Target, an HNHc domain-containing protein: MRKREKEYLSKVADIGCIICYRLGYAGTPAEIHHIRGLGLGMGVRNSHDNVIPLCPEHHRGTSAGYHGMGRKAWEKKHETTEQQLLEQVKEMLNDEEIESS

Starting antibody Fv, with heavy (HC) and light (LC) chains each numbered sequentially: VH: QVQLLESGGKLVKPGGSLRLSCAASGFTFSYREMIWIRQAPGKGLEWISYISPDGERIIYADSLMGRFTISRDNAKNSLYLQMNSLRTEDTAVYYCARNRFSGVRSRGDEGPFAHWGQGTLVTVSS VL: DIVMTQSPLSLPVTPGEPASISCRSSQSLLNSNGNNRLEWYLQKPGQSPQLLIYLASYRASGVPDRFSGSGSGTDFTLKISRVEAEDAGVYYCMQDLQFPLTFGGGTKVEIK

The two are predicted to dock like this:
């Protein structure tokens, strides 16, 4: 893994769980989740920056987690999509540059 | 560009009610936590309420004594403040503000409130 | 509640000269991540507040480098190395370590 990619994942993790953040609880320790709802073709490698931070409960938990519920049920429960959360993560990480213009 | 525009401030009598709005544009409103701040004429700044991005966590300053209700409509990109049982000490310019991600060892930290609206004046007078 | 105390209340400054504003909190603003949860805002006449400094010492984007913040724990300082006419207004410190969010009383900077 390249140094730039490792630094990006660290910045994403620094947000904390993005689902917890939406609920008003910043800084919940998070794991890196590689999103799967992009519809990438066979043989196309997913980008290293197509990631969102999820706490264990929202990543792997049976009642609220992505892997516990499956993508569609998870998106319905949390009233959002992986793509929207990815957009949110990227928008947040660019606040310094976007908001200065 | 990030824009916040408050509206609804006017002259009301003590005991009256008023609803303020804050219209958001230039960013994805549903991604951001919001606050209301007020400033009485000639006085300093006072934080009055907070709402989380999804609207589930809400916090009020004790000075409001349960008289105000913050809410948001993420589909309309709008933040609201319902003010009831208004008193003369509620006379102020009311601002909405949006946070930003700090980018600096921010684990567990909320970002600074960097974007403020122009404010709307509420006058509570007989 | 964390009480924020600013000094001086009023600061007349000759253009081109330095200015220094103090902010003191009733308890430490240092959080478990090693950040001081202290911001500086400028409210120019007739305008809403604008962010100058966040986390005690980081300059917000677009803010001139003549502005600098320093301090840790309970004592913080905003410095303007060479005051310009456009710097006139009321400066507020604010803590966002915990609710309620609280502001200092303000320091009015006047250009003389």
């Amino acid at each position: 893994m390249r140094k730039r990619e490792k630094e990006y994942l660290s910045k994403v993790a620094d947000i904390g769980c993005i689902i917890c953040y939406r609920l008003g609880y910043a800084g919940t320790p998070a794991e890196i989740h590689h999103i799967r709802g992009l519809g990438l073709g066979m043989g196309v490698r997913n980008s290293h920056d197509n990631v969102i931070p999820l706490c264990p409960e929202h990543h792997r938990g049976t009642s609220a987690g992505y892997h516990g519920m499956g993508r569609k049920a998870w998106e319905k429960k949390h009233e959002t999509t992986e793509q929207q959360l990815l957009e949110q993560v990227k928008e947040m990480l660019n606040d310094e540059e976007i908001e200065s213009s | 560009q990030v824009q916040l525009l408050e509206s609804g401030g006017k002259l009301v009598k003590p005991g009256g009610s008023l609803r303020l709005s804050c219209a958001a544009s230039g960013f994805t409103f549903s991604y951001r936590e919001m606050i209301w701040i007020r400033q009485a004429p000639g006085k300093g700044l006072e934080w009055i309420s907070y709402i989380s991005p999804d609207g589930e966590r809400i916090i009020y300053a004790d000075s409001l004594m349960g008289r105000f209700t913050i809410s948001r409509d993420n589909a309309k990109n709008s933040l609201y403040l319902q003010m009831n049982s208004l008193r003369t000490e509620d006379t102020a310019v009311y601002y909405c503000a949006r946070n930003r991600f700090s980018g600096v060892r921010s684990r567990g930290d909320e970002g600074p409130f960097a974007h403020w609206g122009q404010g709307t004046l509420v006058t509570v007078s007989s | 509640d964390i009480v924020m105390t600013q000094s001086p209340l009023s600061l007349p400054v000759t253009p081109g000269e330095p200015a220094s504003i103090s902010c003191r909190s009733s308890q430490s603003l240092l959080n478990s991540n090693g950040n001081n949860r202290l911001e500086w805002y400028l409210q120019k006449p007739g305008q809403s507040p604008q962010l100058l400094i966040y986390l005690a010492s980081y300059r917000a984007s677009g803010v001139p480098d003549r502005f600098s913040g320093s301090g840790s724990g309970t004592d913080f300082t905003l410095k303007i190395s060479r005051v310009e006419a456009e710097d006139a207004g009321v400066y507020y410190c604010m803590q966002d370590l915990q609710f309620p969010l609280t502001f200092g009383g303000g320091t009015k900077v006047e250009i003389k």

All structures and binding effects described here are computed, not measured.

## Variant 1: HC P53→A

HC P53, in CDR-H2, rests against target Y21 and R22. The HC P53→A variant is predicted to bind far less tightly than the parent, meaning the best design so far. No reliable pose emerges, so the cause is uncertain, but alanine gives up both the proline ring's packing surface and its restraint on the backbone. Proline stays.

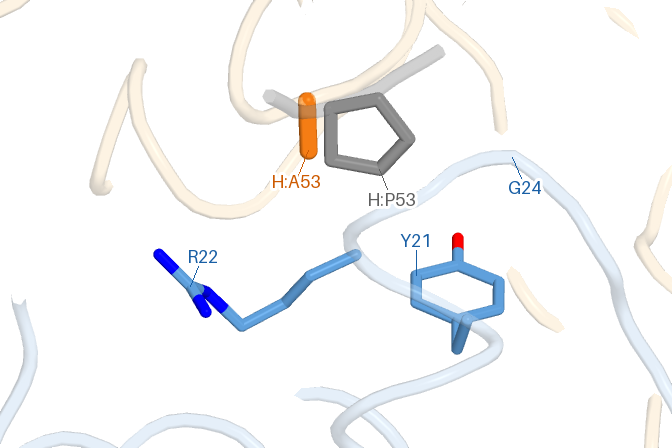
HC P53→A near target Y21, R22 and G24, with the old side chain gray, the new one orange and target residues blue. In every panel, a dashed line is a polar contact in that particular model; only those that persist from model to model count as bonds in the text.

## Variant 2: HC Y31→D

In CDR-H1, HC Y31 lies along a target helix at E87, Q88 and E91. Its hydroxyl hydrogen-bonds to target E87 and the Q84 backbone, and its own backbone bonds to Q88. The prediction classes HC Y31→D as strongly affinity-reducing, and the swap is dropped. The variant cannot be placed with confidence. Plausibly, losing the ring removes packing while the new negative charge repels the two glutamates.

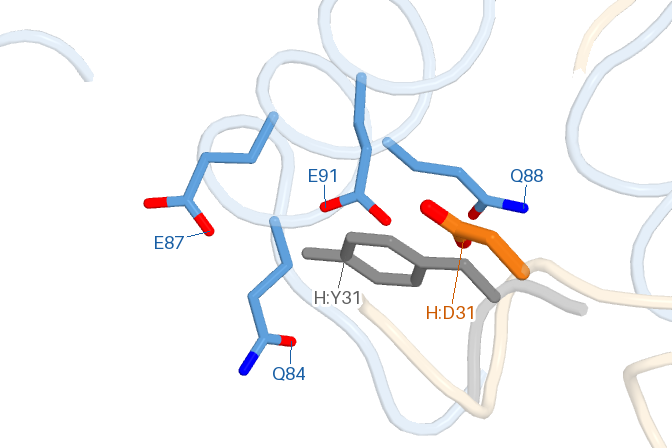
HC Y31→D laid onto the parent's pose, with target Q84, E87, Q88 and E91.

## Variant 3: HC R100→E

HC R100, in CDR-H3, sits against target D95 and E99. Reversing its charge with HC R100→E is computed to destabilize the complex greatly. There is no trustworthy pose to inspect, but repulsion between glutamate and this acidic patch is a likely cause. Arginine is retained.

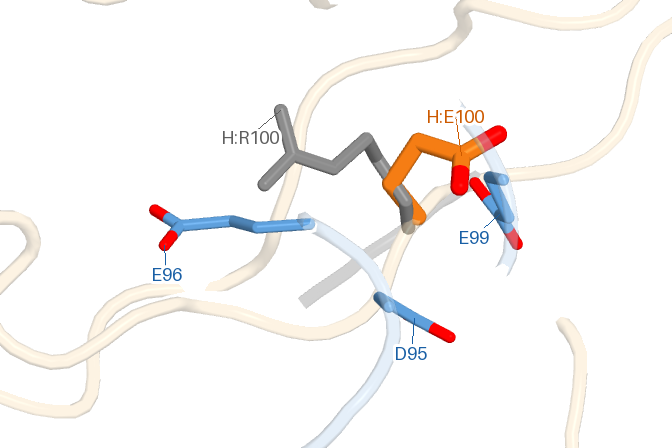
HC R100→E laid onto the parent's pose, with target D95, E96 and E99.

## Variant 4: HC D54→T

HC D54, in CDR-H2, touches target R22 and L23 and shares a backbone-to-backbone hydrogen bond with R22. The HC D54→T variant is predicted to bind more tightly and becomes the parent.

Threonine gives up the L23 contact but keeps both interactions with R22 and adds a side-chain hydrogen bond to its backbone. Elsewhere, HC V104 meets target K11. The gain may arise because a hydroxyl can donate a hydrogen bond, which a charged aspartate side chain cannot.

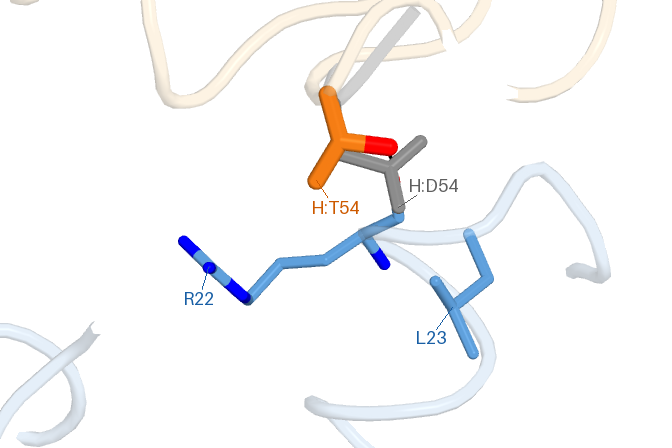
HC D54→T beside target R22 and L23.

## Variant 5: HC Y31→F

In this parent, HC Y31 still covers target E87, Q88 and E91, with its hydroxyl bonded to the Q84 backbone. HC Y31→F, which removes only that hydroxyl, is classed as affinity-enhancing in the prediction and is carried forward.

Phenylalanine preserves the packing and the backbone hydrogen bond to target Q88. The Q84 bond disappears, as does one between HC N99 and target Y21, while the HC R105 backbone gains a bond to target E96. The ring appears to be the useful part, and the hydroxyl may not have repaid the cost of shedding its water.

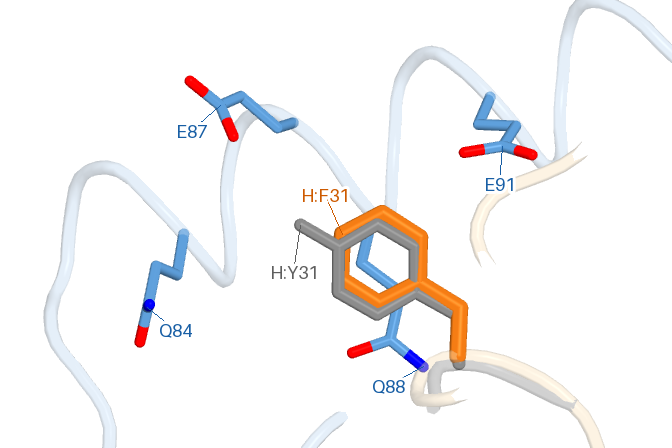
HC Y31→F beside target Q84, E87, Q88 and E91.

## Variant 6: HC F31→T

HC F31 spans target E87, Q88 and E91, and HC F31→T substitutes a small, branched, polar side chain. The swap is modelled as destabilizing the complex, so phenylalanine stays.

Threonine reaches only target Q88 and loses the backbone bond to it. Other losses include the HC T28 backbone bond to target E91 and the HC R98 salt bridge to target D95. New contacts form around target Y21, but apparently cannot make up for a side chain too short to cover the helix.

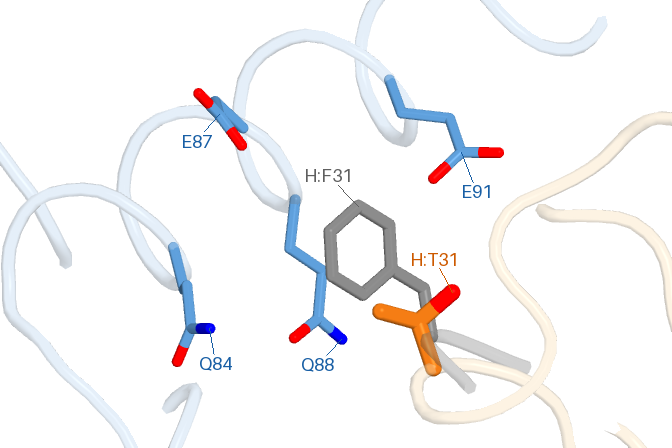
HC F31→T with target Q84, E87, Q88 and E91.

## Variant 7: HC G108→S

HC G108, in CDR-H3, only grazes target D14. The HC G108→S variant is expected to bind about as tightly as the parent and is not adopted. Serine hydrogen-bonds to the D14 backbone through both its own backbone and its hydroxyl. These bonds may simply replace ones made with water, leaving little net gain.

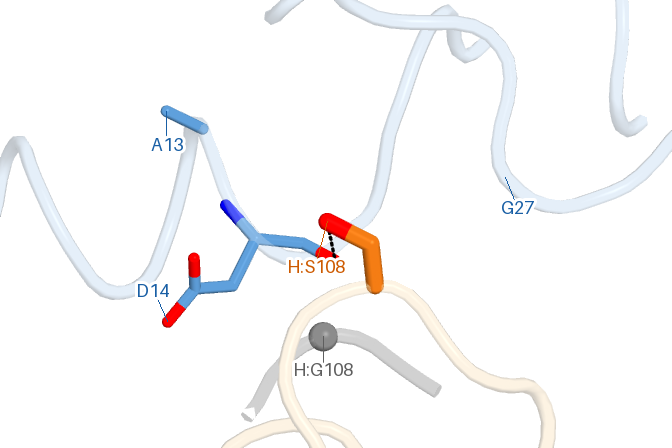
HC G108→S near target A13, D14 and G27.

## Variant 8: LC Y58→R

LC Y58, in CDR-L2, makes no lasting contact with the target. The computed classification of LC Y58→R is affinity-enhancing, and this variant becomes the parent.

Arginine makes no lasting contact either. Instead, HC E33 now touches target Y21 and HC G108 forms a backbone-to-backbone bond with target A26, while HC V104 leaves target K11 and E96 and HC R105 loses its bond to E96. The contacts offer no direct explanation, although added positive charge might suit the target's acidic surface at a distance.

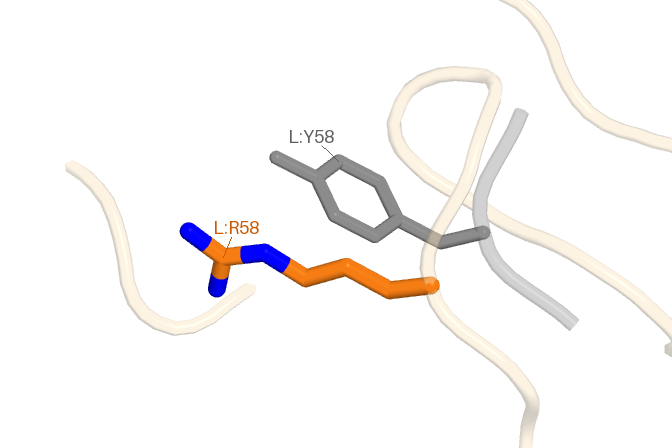
LC Y58→R, with no target residue close enough to draw.

## Variant 9: HC P112→G

HC P112 lies in CDR-H3 without consistently touching the target. HC P112→G is predicted to destabilize the complex and is discarded. Glycine also stays clear of the target, but the pose moves, separating HC E33, R100 and F101 from target Y21, D95 and D14, respectively. Proline probably braces the loop in a way that flexible glycine cannot.

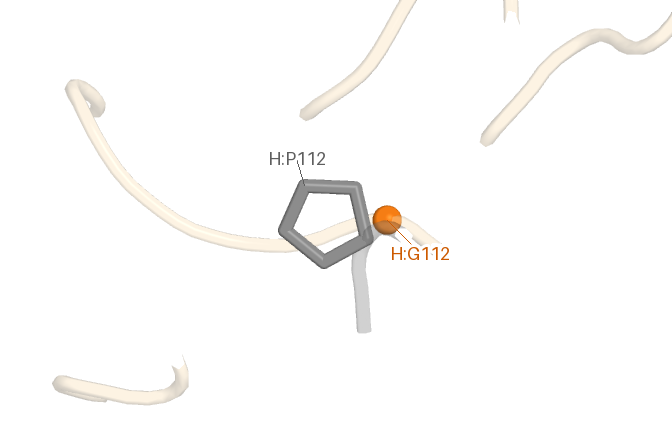
HC P112→G, with no target residue near enough to show.

## Variant 10: HC R107→L

HC R107, in CDR-H3, skims the target loop from A26 to P29. The HC R107→L variant is predicted to bind about as tightly as the parent, which is kept. Leucine brushes the same residues, and HC R105 gains a contact with target G16. Such a glancing position seems to care little whether its side chain is charged or hydrophobic.

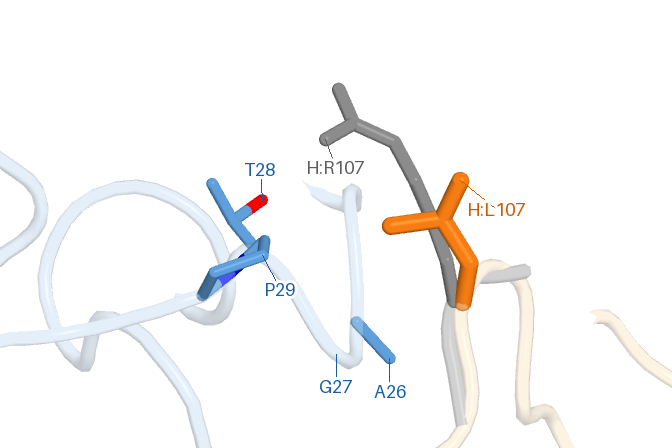
HC R107→L near target A26, G27, T28 and P29.

## Variant 11: HC R57→W

HC R57, in CDR-H2, lies against target G24 and Y25 and hydrogen-bonds to the G24 backbone. The prediction marks HC R57→W as strongly affinity-reducing, so arginine remains. No dependable pose results. A rigid, bulky indole may be unable to follow the slender arginine's path to the loop backbone, and it also removes a positive charge.

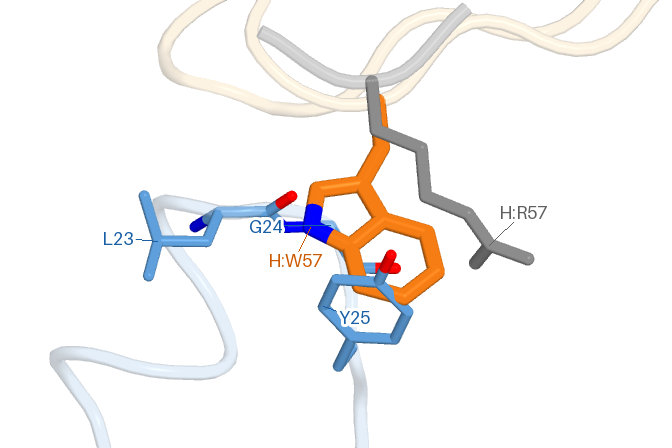
HC R57→W laid onto the parent's pose, with target L23, G24 and Y25.

## Variant 12: HC P53→A

HC P53 still contacts target Y21 and R22 when HC P53→A is tried on the current parent. The swap is computed to destabilize the complex and is again set aside.

This time a pose is available, in which alanine touches R22 but no longer reaches Y21. HC F101 also loses target D14. HC N99 gains a hydrogen bond to target Y21 and HC R100 a salt bridge to target E96, but these seem not to replace the proline's fit.

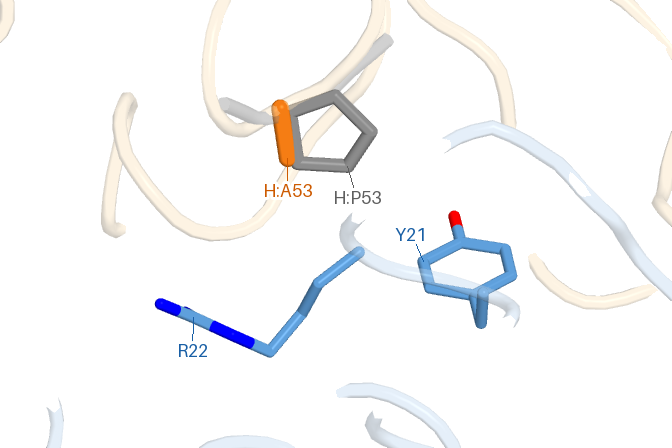
HC P53→A beside target Y21 and R22.

## Variant 13: HC F27→P

HC F27, in CDR-H1, has only marginal contact with target E91. The HC F27→P variant is predicted to bind far less tightly than the parent and is rejected.

Proline touches target E87 and E91, and its backbone bonds to Q88, but the binder shifts. HC F31 loses its own hold on E87 and E91 and its bond to Q88, moving to target I18 and R22. The original phenylalanine likely supports the loop shape that positions HC F31.

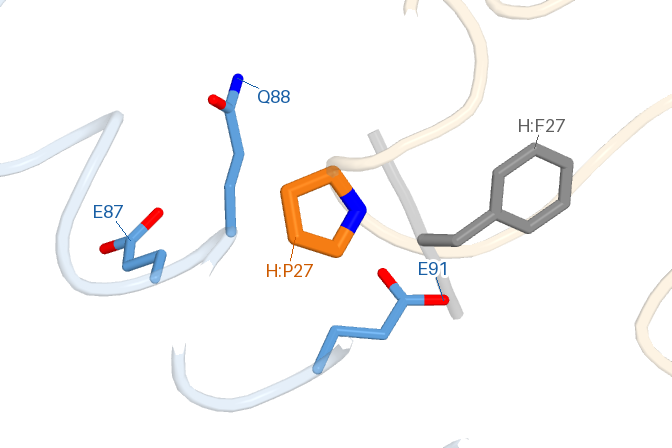
HC F27→P, with the parent laid onto the new pose, near target E87, Q88 and E91.

## Variant 14: HC P53→T

HC P53→T puts a branched, polar side chain where proline meets target Y21 and R22. Its predicted class is strongly affinity-reducing, and the parent stands.

Threonine touches Y21 and hydrogen-bonds to the R22 backbone, but neighbouring HC T54 loses its backbone-to-backbone bond with R22. Together with the alanine results, this suggests that proline both fits against the two target residues and sets the local backbone geometry.

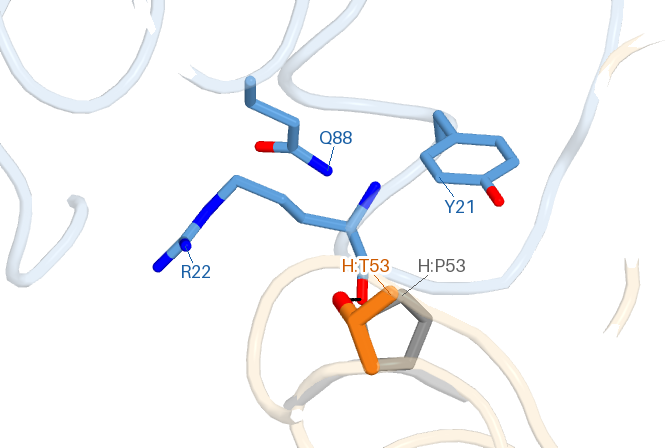
HC P53→T with target Y21, R22 and Q88.

## Variant 15: HC F31→L

HC F31 lies across target E87, Q88 and E91, and HC F31→L keeps the position hydrophobic while removing the ring. The swap is predicted to destabilize the complex greatly and is not kept.

In a shifted pose, leucine contacts target Y21, Q88, E91 and M92, and its backbone bonds to Y21 instead of Q88. Some contacts appear elsewhere, but HC F101 loses target D14 and L93, and HC E33 loses target Y21. Since aspartate and threonine also fare poorly here, a flat aromatic face probably matters more than hydrophobicity alone.

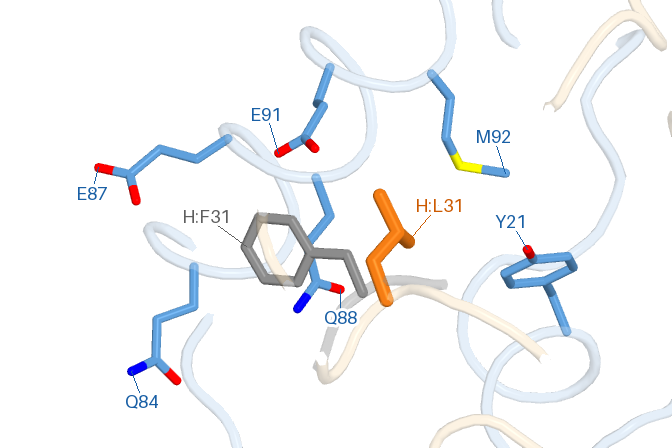
HC F31→L with target Y21, Q84, E87, Q88, E91 and M92.

## The resulting design

The best design combines HC D54→T, HC Y31→F and LC Y58→R. It is predicted to bind far better than the starting antibody, with a confidently modelled interface.

Its sequence: VH: QVQLLESGGKLVKPGGSLRLSCAASGFTFSFREMIWIRQAPGKGLEWISYISPTGERIIYADSLMGRFTISRDNAKNSLYLQMNSLRTEDTAVYYCARNRFSGVRSRGDEGPFAHWGQGTLVTVSS VL: DIVMTQSPLSLPVTPGEPASISCRSSQSLLNSNGNNRLEWYLQKPGQSPQLLIYLASRRASGVPDRFSGSGSGTDFTLKISRVEAEDAGVYYCMQDLQFPLTFGGGTKVEIK

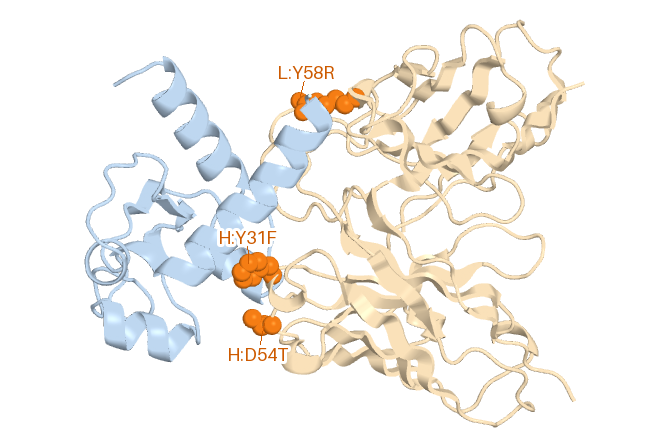
The whole final complex, with the target pale blue, the binder pale orange and side chains that differ from the start as orange spheres.

## What the predictions favor

Along the target's acidic helix, the predictions favor an aromatic ring at HC 31, preferably phenylalanine, over target E87, Q88 and E91. Nearby, HC R100 is much preferred to glutamate. In the modelled complex, HC T28 also hydrogen-bonds to target E91, HC R32 and R98 form salt bridges with target D95, and HC F101 covers hydrophobic target I15, M92 and L93, though no swap tests these positions.

Around target Y21 to Y25, the predictions favor proline at HC 53, the small hydrogen-bond donor threonine at HC 54, and arginine over tryptophan at HC 57. Arginine at LC 58 appears to help indirectly, while HC 107 and 108 tolerate the swaps tried without benefit.

The predictions argue against placing acidic side chains at HC 31 or 100, removing the ring at HC 31, or replacing likely loop supports such as HC F27, P53 and P112. Extra hydrogen bonds alone do not ensure better predicted binding, especially when they displace contacts that already hold the binder in place.